A nanobody against a bacterial HepT-like domain-containing protein

The starting design is a 117-residue nanobody (VHH) that sits against a helical surface of its target, a bacterial HepT-like domain-containing protein. All structures and binding effects described here come from computation rather than measurement.

Target sequence: MNRDELLLLVGEIQESRVVLGNIQDLYAAYEAGFRDEQKRDIRDAVMLADIFCNTYTCVETILFRISRVFENHLDAHQWHKELLRKMRIEVPGIRKAVLSRDSYPLLDELRLFRHFKRYYYDFDYDWSRLDYLKSVYERLQPLIDKDLEDYVDFLLTCANDDVP

Starting nanobody sequence: EVQLVESGGGLVQPGGSLRLSCAASGGTSNIGSMGWFRQAPGKEREFVAAIGSRSGYTAYADSVKGRFTISADNSKNTAYLQMNSLKPEDTAVYYCAKLRALGRNDWGQGTLVTVSS

This is the structural model for those sequences.
């Protein structure tokens, strides 16, 4: 892959990281205003579900673009689960691992949540599960930010090594 | 390190209005998410309002809904709190905060608002 292709991929990743940051900012503002567990209602649940799903979708888009550049033949039937699994491992001679060991299980929790929300629509949210997912989301953010920063640094190193 | 400087506090009659400003400096990022909190004498600091400056999301404490409006000007790295229909119970030191996950906010030093005849 040539320097221009690597730099384009970096640009796409950085654009998506801005979106991820915007979701993080929304979460911080929402959490600052949330003070009373007894007053939680469907609007709070919808807000959190949207934040969790959009976070996963944003990261998934990044991982998919990386996969398209390095691994063009994902199985369409299993690609969501297989994508995360592939990004956790290094493929020697092809691709550096994108997800750290600590990020993968947290991101997988958000994947499962989005999957069930998308296919099993239900207004009666379980607050015990949503509170658990809040902890997952909060733990994930610094880890995924570091993973993506490290991967951008890796791609930039590869771009410099391609100079004739 | 972000530094936050509040201004606009003062003495006002019940029913009056004030506009608080919070200028952010020293950071490398945009204004992000900003909030206002207040602390009355002998009371704990309480949430007043928050804004996600890029999303436009806003939240208000029930006690100020319909009377207070939070806004932001990203070009000036400044958040504002427009306070209308002020009541004696709004008397407090008002603190600006840059909001971060897990409650790791950066805080200003506060500006006093006194609502009294």
């Amino acid at each position: 892959m040539n320097r221009d292709e690597l730099l384009l991929l970096v640009g796409e990743i950085q654009e998506s990281r801005v979106v991820l940051g915007n979701i993080q900012d929304l979460y911080a503002a929402y959490e600052a205003g949330f003070r009373d567990e007894q007053k939680r209602d469907i609007r709070d649940a919808v807000m959190l579900a949207d934040i969790f799903c959009n976070t996963y979708t944003c990261v998934e888009t990044i991982l998919f673009r990386i996969s398209r550049v390095f691994e063009n033949h994902l199985d369409a039937h299993q690609w969501h689960k297989e994508l995360l699994r592939k990004m956790r491992i290094e493929v020697p001679g092809i691709r550096k691992a994108v997800l750290s060991r600590d990020s993968y299980p947290l991101l997988d929790e958000l994947r499962l949540f989005r999957h069930f929300k998308r296919y099993y629509y239900d207004f009666d949210y379980d607050w015990s599960r949503l509170d658990y997912l809040k902890s997952v989301y909060e733990r994930l953010q610094p880890l995924i930010d570091k993973d993506l920063e490290d991967y951008v640094d890796f791609l930039l190193t590869c771009a410099n090594d391609d100079v004739p | 390190e972000v530094q936050l400087v509040e201004s606009g506090g003062g003495l006002v009659q019940p029913g009056g209005s004030l506009r608080l400003s919070c200028a952010a400096s020293g950071g490398t990022s945009n204004i992000g998410s900003m909030g206002w909190f207040r602390q009355a004498p002998g009371k704990e600091r309480e949430f007043v309002a928050a804004i996600g400056s890029r999303s436009g999301y806003t939240a208000y404490a029930d006690s100020v809904k319909g009377r207070f409006t939070i806004s932001a000007d990203n070009s000036k790295n400044t958040a504002y709190l427009q306070m209308n229909s002020l009541k004696p119970e709004d008397t407090a030191v008002y603190y600006c905060a840059k909001l971060r996950a897990l409650g790791r906010n950066d805080w200003g030093q506060g500006t006093l608002v006194t609502v009294s005849s």

Residues are numbered sequentially along each chain, not by an antibody scheme. In CDR1, Ser33 forms a hydrogen bond to the backbone of target Asp25. In CDR2, Ala50 rests on target Ala29, while Tyr57 lies across target Leu26, Ala29, Tyr30 and Met47. In CDR3, Leu99 covers target Ala28, Ala29 and Ala32, and Leu102 leans on target Glu138. The framework contributes Phe47, which meets target Ala32, Gly33 and Arg35, and Asp62, which forms a salt bridge with target Lys39.

Each design below adds one mutation to the parent, meaning the best design up to that point.

1. The mutation p.Arg54Tyr is predicted to render the nanobody far less potent than the parent at binding the target. Arg54, in CDR2, only grazes target Asn22, yet with tyrosine the nanobody cannot be placed reliably on the target. A rigid ring may be a poor substitute for a flexible, charged chain, although so light a contact does not explain so large a loss.

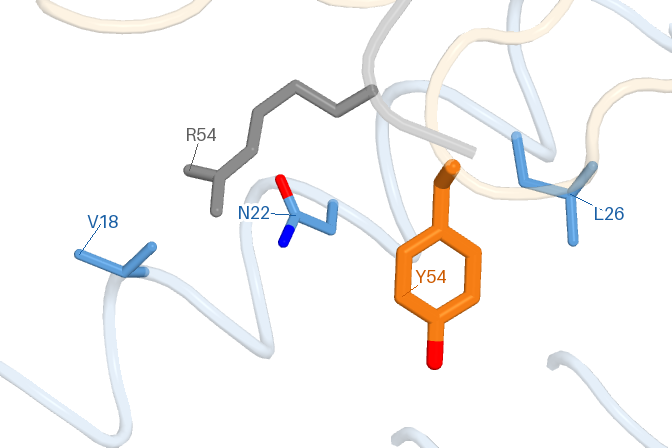
The p.Arg54Tyr site, with the old side chain in gray, the new one in orange, and target Val18, Asn22 and Leu26 in blue. Here and below, any dashes link polar atoms that lie close in one sampled model; the text goes by what most predictions agree on, which may be fewer bonds.

2. Modeling suggests that, upon p.Tyr57Ile, the nanobody loses much of its affinity. Tyr57 spans a largely hydrophobic patch formed by target Leu26, Ala29, Tyr30 and Met47, whereas the mutant has no dependable binding mode. Isoleucine is hydrophobic too, but it probably lacks the reach and broad face needed to cover this patch.

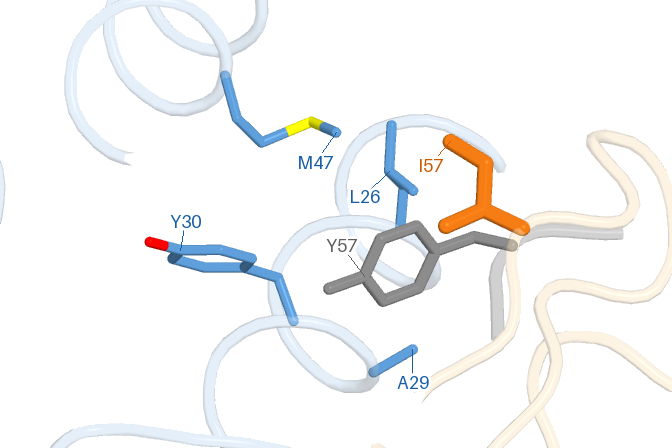
The p.Tyr57Ile site with target Leu26, Ala29, Tyr30 and Met47.

3. In terms of predicted binding, p.Ser33His is a large step backward from the parent. The serine hydroxyl bonds to the backbone of target Asp25, and with histidine the docking becomes uncertain. A side chain as short as serine must sit close to the helix to make that bond, which likely leaves little room for a ring.

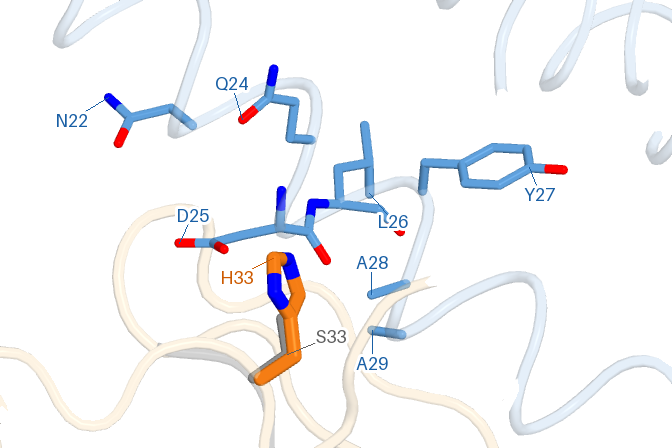
The p.Ser33His mutant laid onto the parent's pose, near target Asp25, Ala28 and Ala29.

4. The mutation p.Ile51Pro is expected to make the nanobody a much weaker binder. Ile51 has only marginal contact with target Ala29, and the mutant yields no trustworthy complex. The cause may lie within the nanobody: proline removes a backbone hydrogen-bond donor and could distort the strand leading into the CDR2 loop.

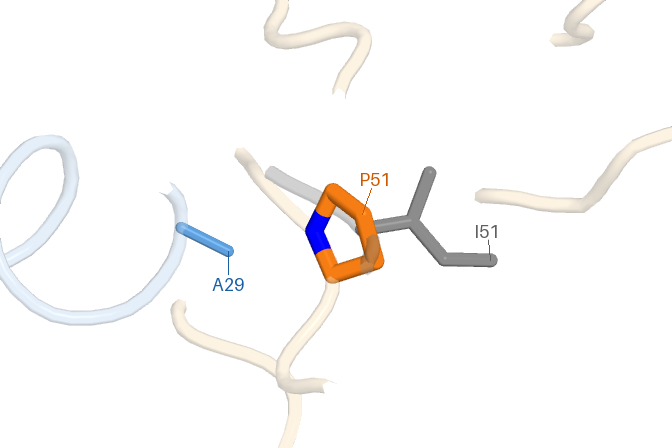
The p.Ile51Pro mutant laid onto the parent's pose, beside target Ala29.

5. Modeling suggests that affinity falls steeply upon p.Ser33Arg. The parent's hydrogen bond to the backbone of target Asp25 gives way to an interface that cannot be defined with confidence. Arginine could in principle pair with that aspartate, but, as with histidine, its bulk appears to matter more.

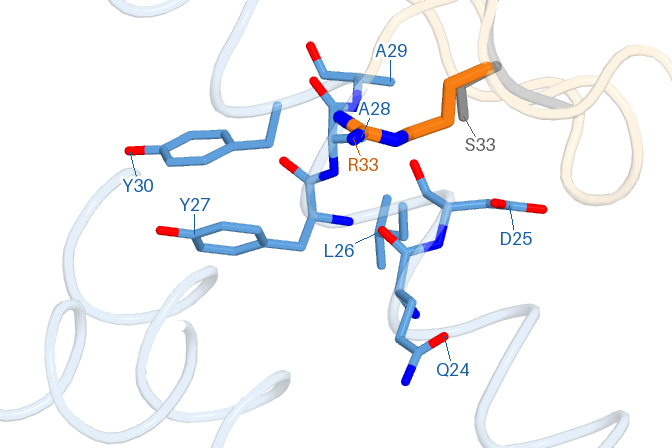
The p.Ser33Arg mutant superimposed on the parent's pose, with target residues Gln24 through Tyr30.

6. For computed binding, p.Ala50Ile is a major setback. Ala50 lies directly against target Ala29, and the mutant finds no convincing position on the target. Two alanines in contact imply a narrow gap, so a branched side chain probably pushes the surfaces apart.

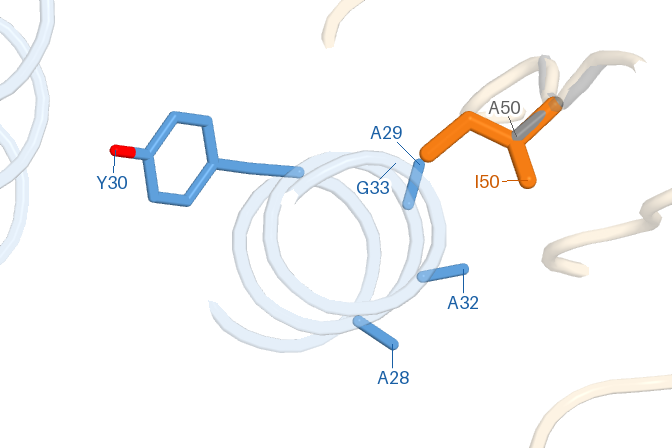
The p.Ala50Ile mutant laid onto the parent's pose, near target Ala28, Ala29, Tyr30, Ala32 and Gly33.

7. The mutation p.Arg54Leu is predicted to leave the nanobody far less potent at binding. Arginine brushes target Asn22 in the parent, while the placement of the leucine mutant is unreliable. Both an aromatic and an aliphatic replacement fare badly, suggesting that arginine's charge or polar tip matters more than its slight contact reveals.

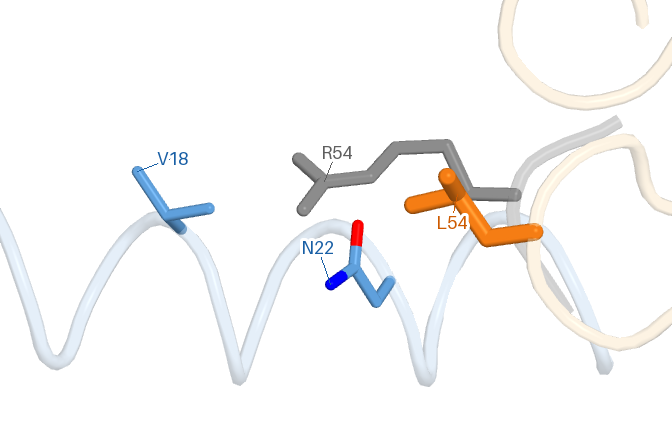
The p.Arg54Leu site with target Val18 and Asn22.

8. Modeling suggests that, upon p.Ala101Pro, the nanobody gains affinity. Ala101, in CDR3, lightly touches target Ala28, and proline keeps that contact while just reaching target Gln24. Elsewhere, nanobody Asp62 gains a salt bridge with target Arg35. Because the local contacts are so slight, proline may help mainly by stiffening the loop in a suitable shape. This design becomes the parent.

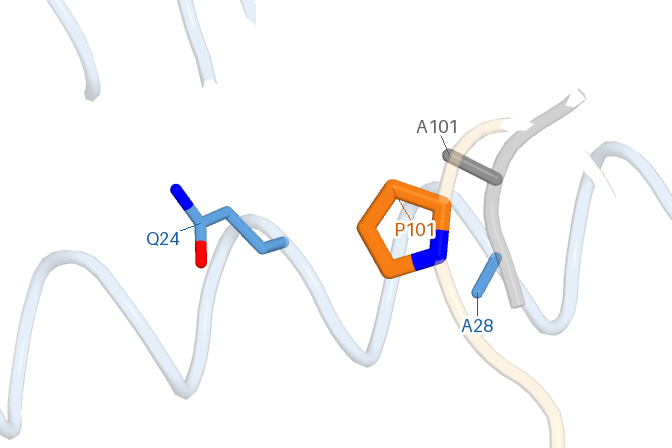
The p.Ala101Pro site with target Gln24 and Ala28.

9. In terms of predicted binding, p.Gly103Arg is a large step backward. Neither residue holds a lasting contact with the target. Nanobody Ser33 gains a hydrogen bond to the backbone of target Ala29, and Pro101 settles against target Tyr27 and Ala28, so the contacts do not explain the loss. One possibility is that CDR3 needs a backbone conformation that glycine adopts more easily.

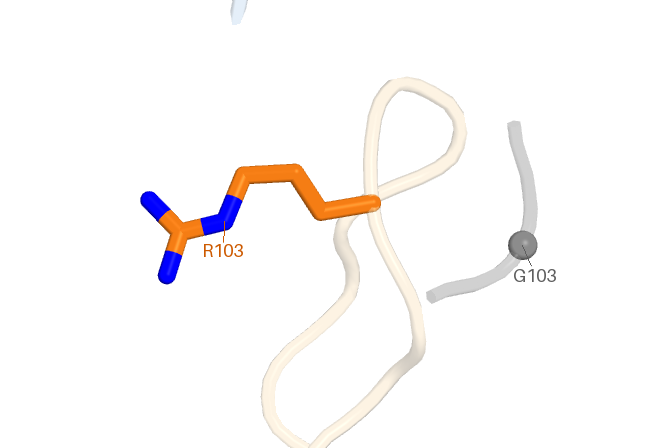
The p.Gly103Arg site, with the parent laid onto the new pose and no target residue close enough to draw.

10. The mutation p.Arg100Tyr is predicted to render the nanobody more potent at binding. Tyrosine, like arginine before it, only skims target Ala28, and the contacts change elsewhere. Nanobody Ser33 adds a hydrogen bond to the backbone of target Ala29, Pro101 presses against target Tyr27 and Gln141, and Asp62 loses its salt bridge with target Arg35. The benefit is probably indirect, through the way CDR3 is seated. The mutation is carried forward alongside Pro101.

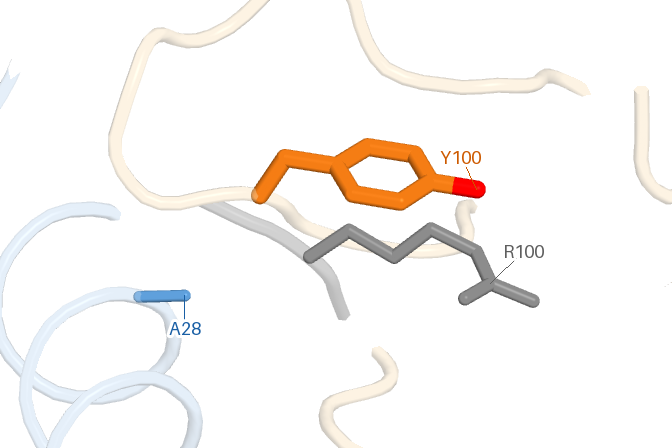
The p.Arg100Tyr site with target Ala28.

11. Modeling suggests a severe loss of affinity upon p.Arg54Ala. In the current parent, Arg54 both lies against target Asn22 and hydrogen-bonds to it, whereas the alanine mutant has no well-defined docking. A small replacement fails just as the larger ones do, which points to the loss of arginine's long polar chain rather than to crowding.

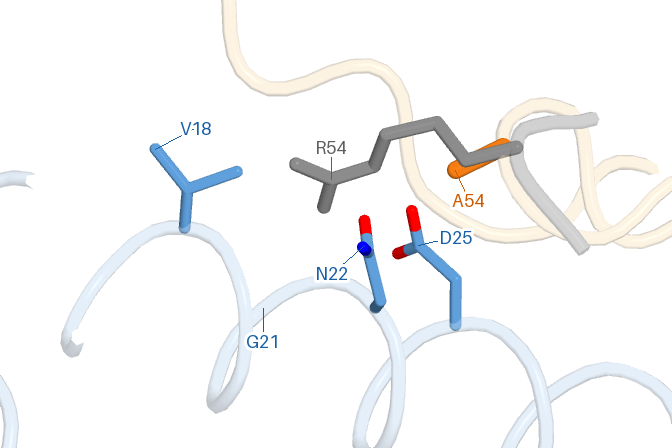
The p.Arg54Ala mutant laid onto the parent's pose, with target Val18, Gly21, Asn22 and Asp25.

12. For computed binding, p.Gly103Arg, now in the parent carrying Tyr100, is again a major setback. Position 103 still makes no persistent contact. Nanobody Pro101 trades its packing against target Gln24 and Gln141 for target Ala28, and Leu102 picks up target Pro142. Arginine appears to shift the loop without contributing an interaction of its own.

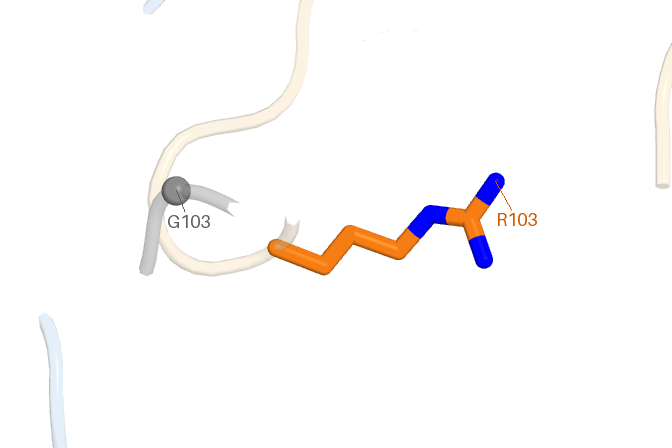
The p.Gly103Arg site, with no target residue near enough to show.

13. The mutation p.Gly52Ala is expected to make the nanobody a stronger binder than the parent. Gly52, in CDR2, scarcely reaches target Asp25 and Ala29, while alanine fits against Asp25. The added methyl group plausibly fills a small gap beside the helix without forcing the surfaces apart. This design becomes the parent.

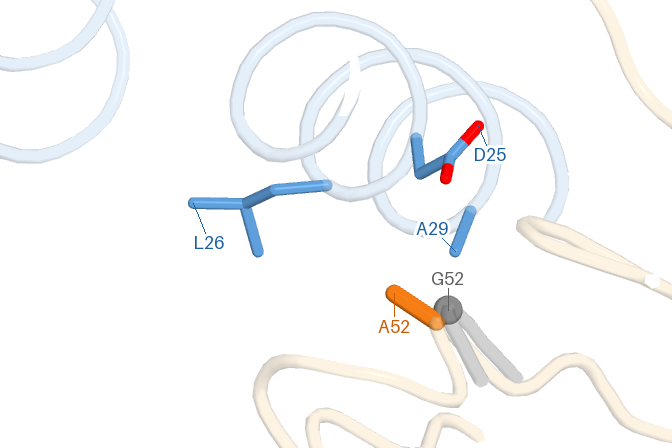
The p.Gly52Ala site with target Asp25, Leu26 and Ala29.

14. Modeling suggests that, upon p.Gly103Arg in the parent carrying Ala52, the nanobody loses affinity, though less sharply than before. Arginine, like glycine, forms no stable contact with the target. Nanobody Leu102 gains contact with target Pro142, while Pro101 loses its packing against target Gln141. A penalty in each of these parents supports the idea that the loop itself prefers glycine here.

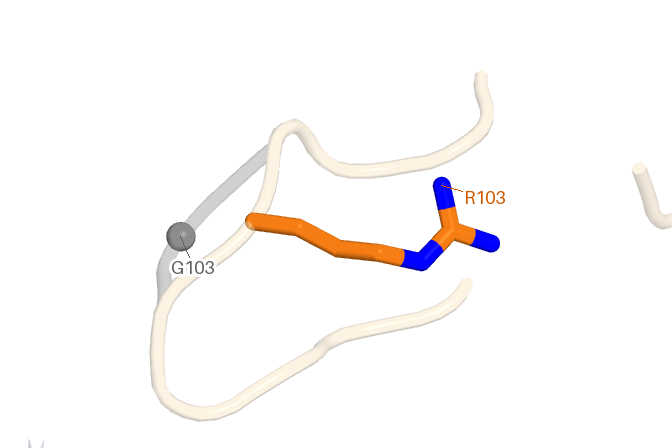
The p.Gly103Arg site, with the parent superimposed on the new pose and no target residue within drawing range.

15. In terms of predicted binding, p.Leu99Ile is a step backward. Both isomers cover target Ala28 and Ala32, but in the mutant, nanobody Pro101 no longer rests on target Gln141. Isoleucine branches closer to the backbone, which may nudge the rest of CDR3 even though its own contacts are preserved.

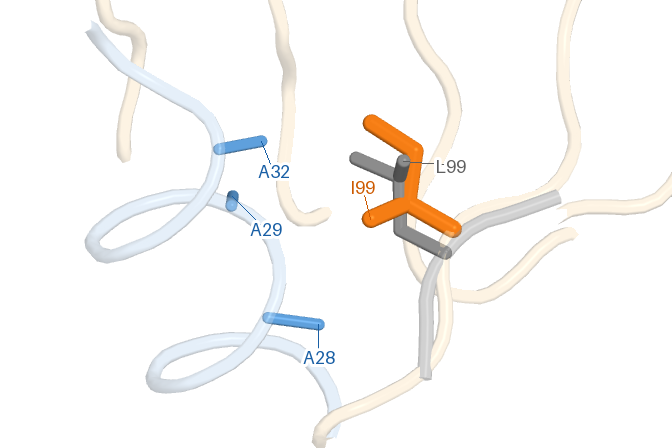
The p.Leu99Ile site with target Ala28, Ala29 and Ala32.

16. The mutation p.Ser33Arg, repeated in the current parent, is predicted to render the nanobody far less potent at binding. Ser33 now nestles against target Asp25 and hydrogen-bonds to the backbone of both Asp25 and Ala29. With arginine, no credible complex emerges, again consistent with a space too tight for a long side chain.

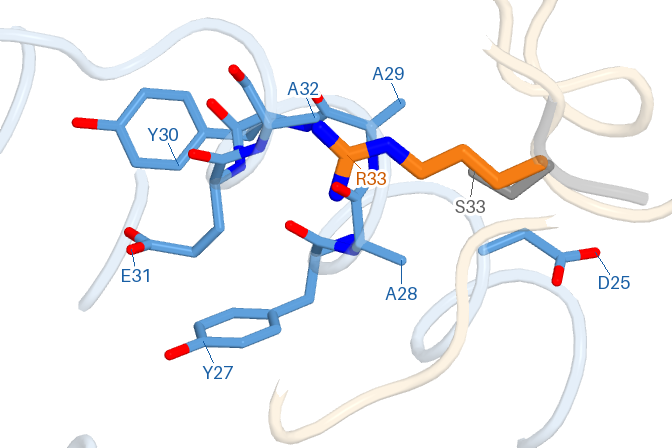
The p.Ser33Arg mutant laid onto the parent's pose, near target Asp25 and Tyr27 through Ala32.

17. Modeling suggests that, upon p.Leu102Ser, the nanobody retains about the same affinity. Leucine leans on target Glu138, whereas serine only grazes Glu138 and Pro142, and nanobody Pro101 loses its packing against target Tyr27. The leucine contact therefore seems to contribute little, as is plausible for a hydrophobic group beside a charged residue. The parent is kept.

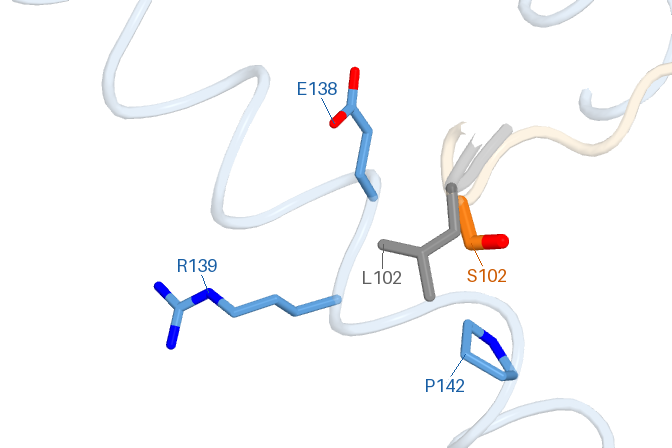
The p.Leu102Ser site with target Glu138, Arg139 and Pro142.

The best design overall is design 13, which combines p.Gly52Ala, p.Arg100Tyr and p.Ala101Pro. It is predicted to bind far better than the starting nanobody, and its interface is modeled with confidence.

Final nanobody sequence: EVQLVESGGGLVQPGGSLRLSCAASGGTSNIGSMGWFRQAPGKEREFVAAIASRSGYTAYADSVKGRFTISADNSKNTAYLQMNSLKPEDTAVYYCAKLYPLGRNDWGQGTLVTVSS

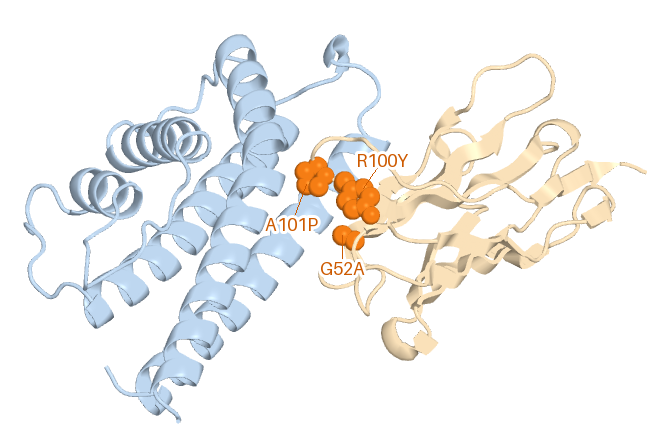
The whole final complex, with the target in pale blue, the nanobody in pale orange, and the side chains that differ from the start as orange spheres.

The predictions favor a binder that fits closely against the alanine-rich target surface from Asn22 to Gly33. Small nanobody side chains suit the center: Ser33 bonds to the backbone of target Asp25 and Ala29, Ala50 meets target Ala29, and Ala52 meets target Asp25. Larger groups surround them, with aromatic Tyr57 on target Leu26, Ala29, Tyr30 and Met47, Leu99 on target Ala28 and Ala32, and the long, polar Arg54 at target Asn22. Nanobody Phe47 covers target Ala32 and Gly33, and Lys98 forms a salt bridge with target Asp25, although neither position is tested by mutation.

In CDR3, the predictions favor Pro101 against target Gln24, Tyr27 and Gln141, with Tyr100 and Gly103 apparently supporting the loop's shape, while position 102 accepts either leucine or serine. They disfavor bulky residues at nanobody positions 33 and 50, proline at 51, tyrosine, leucine or alanine at 54, isoleucine at 57 or 99, and arginine at 103.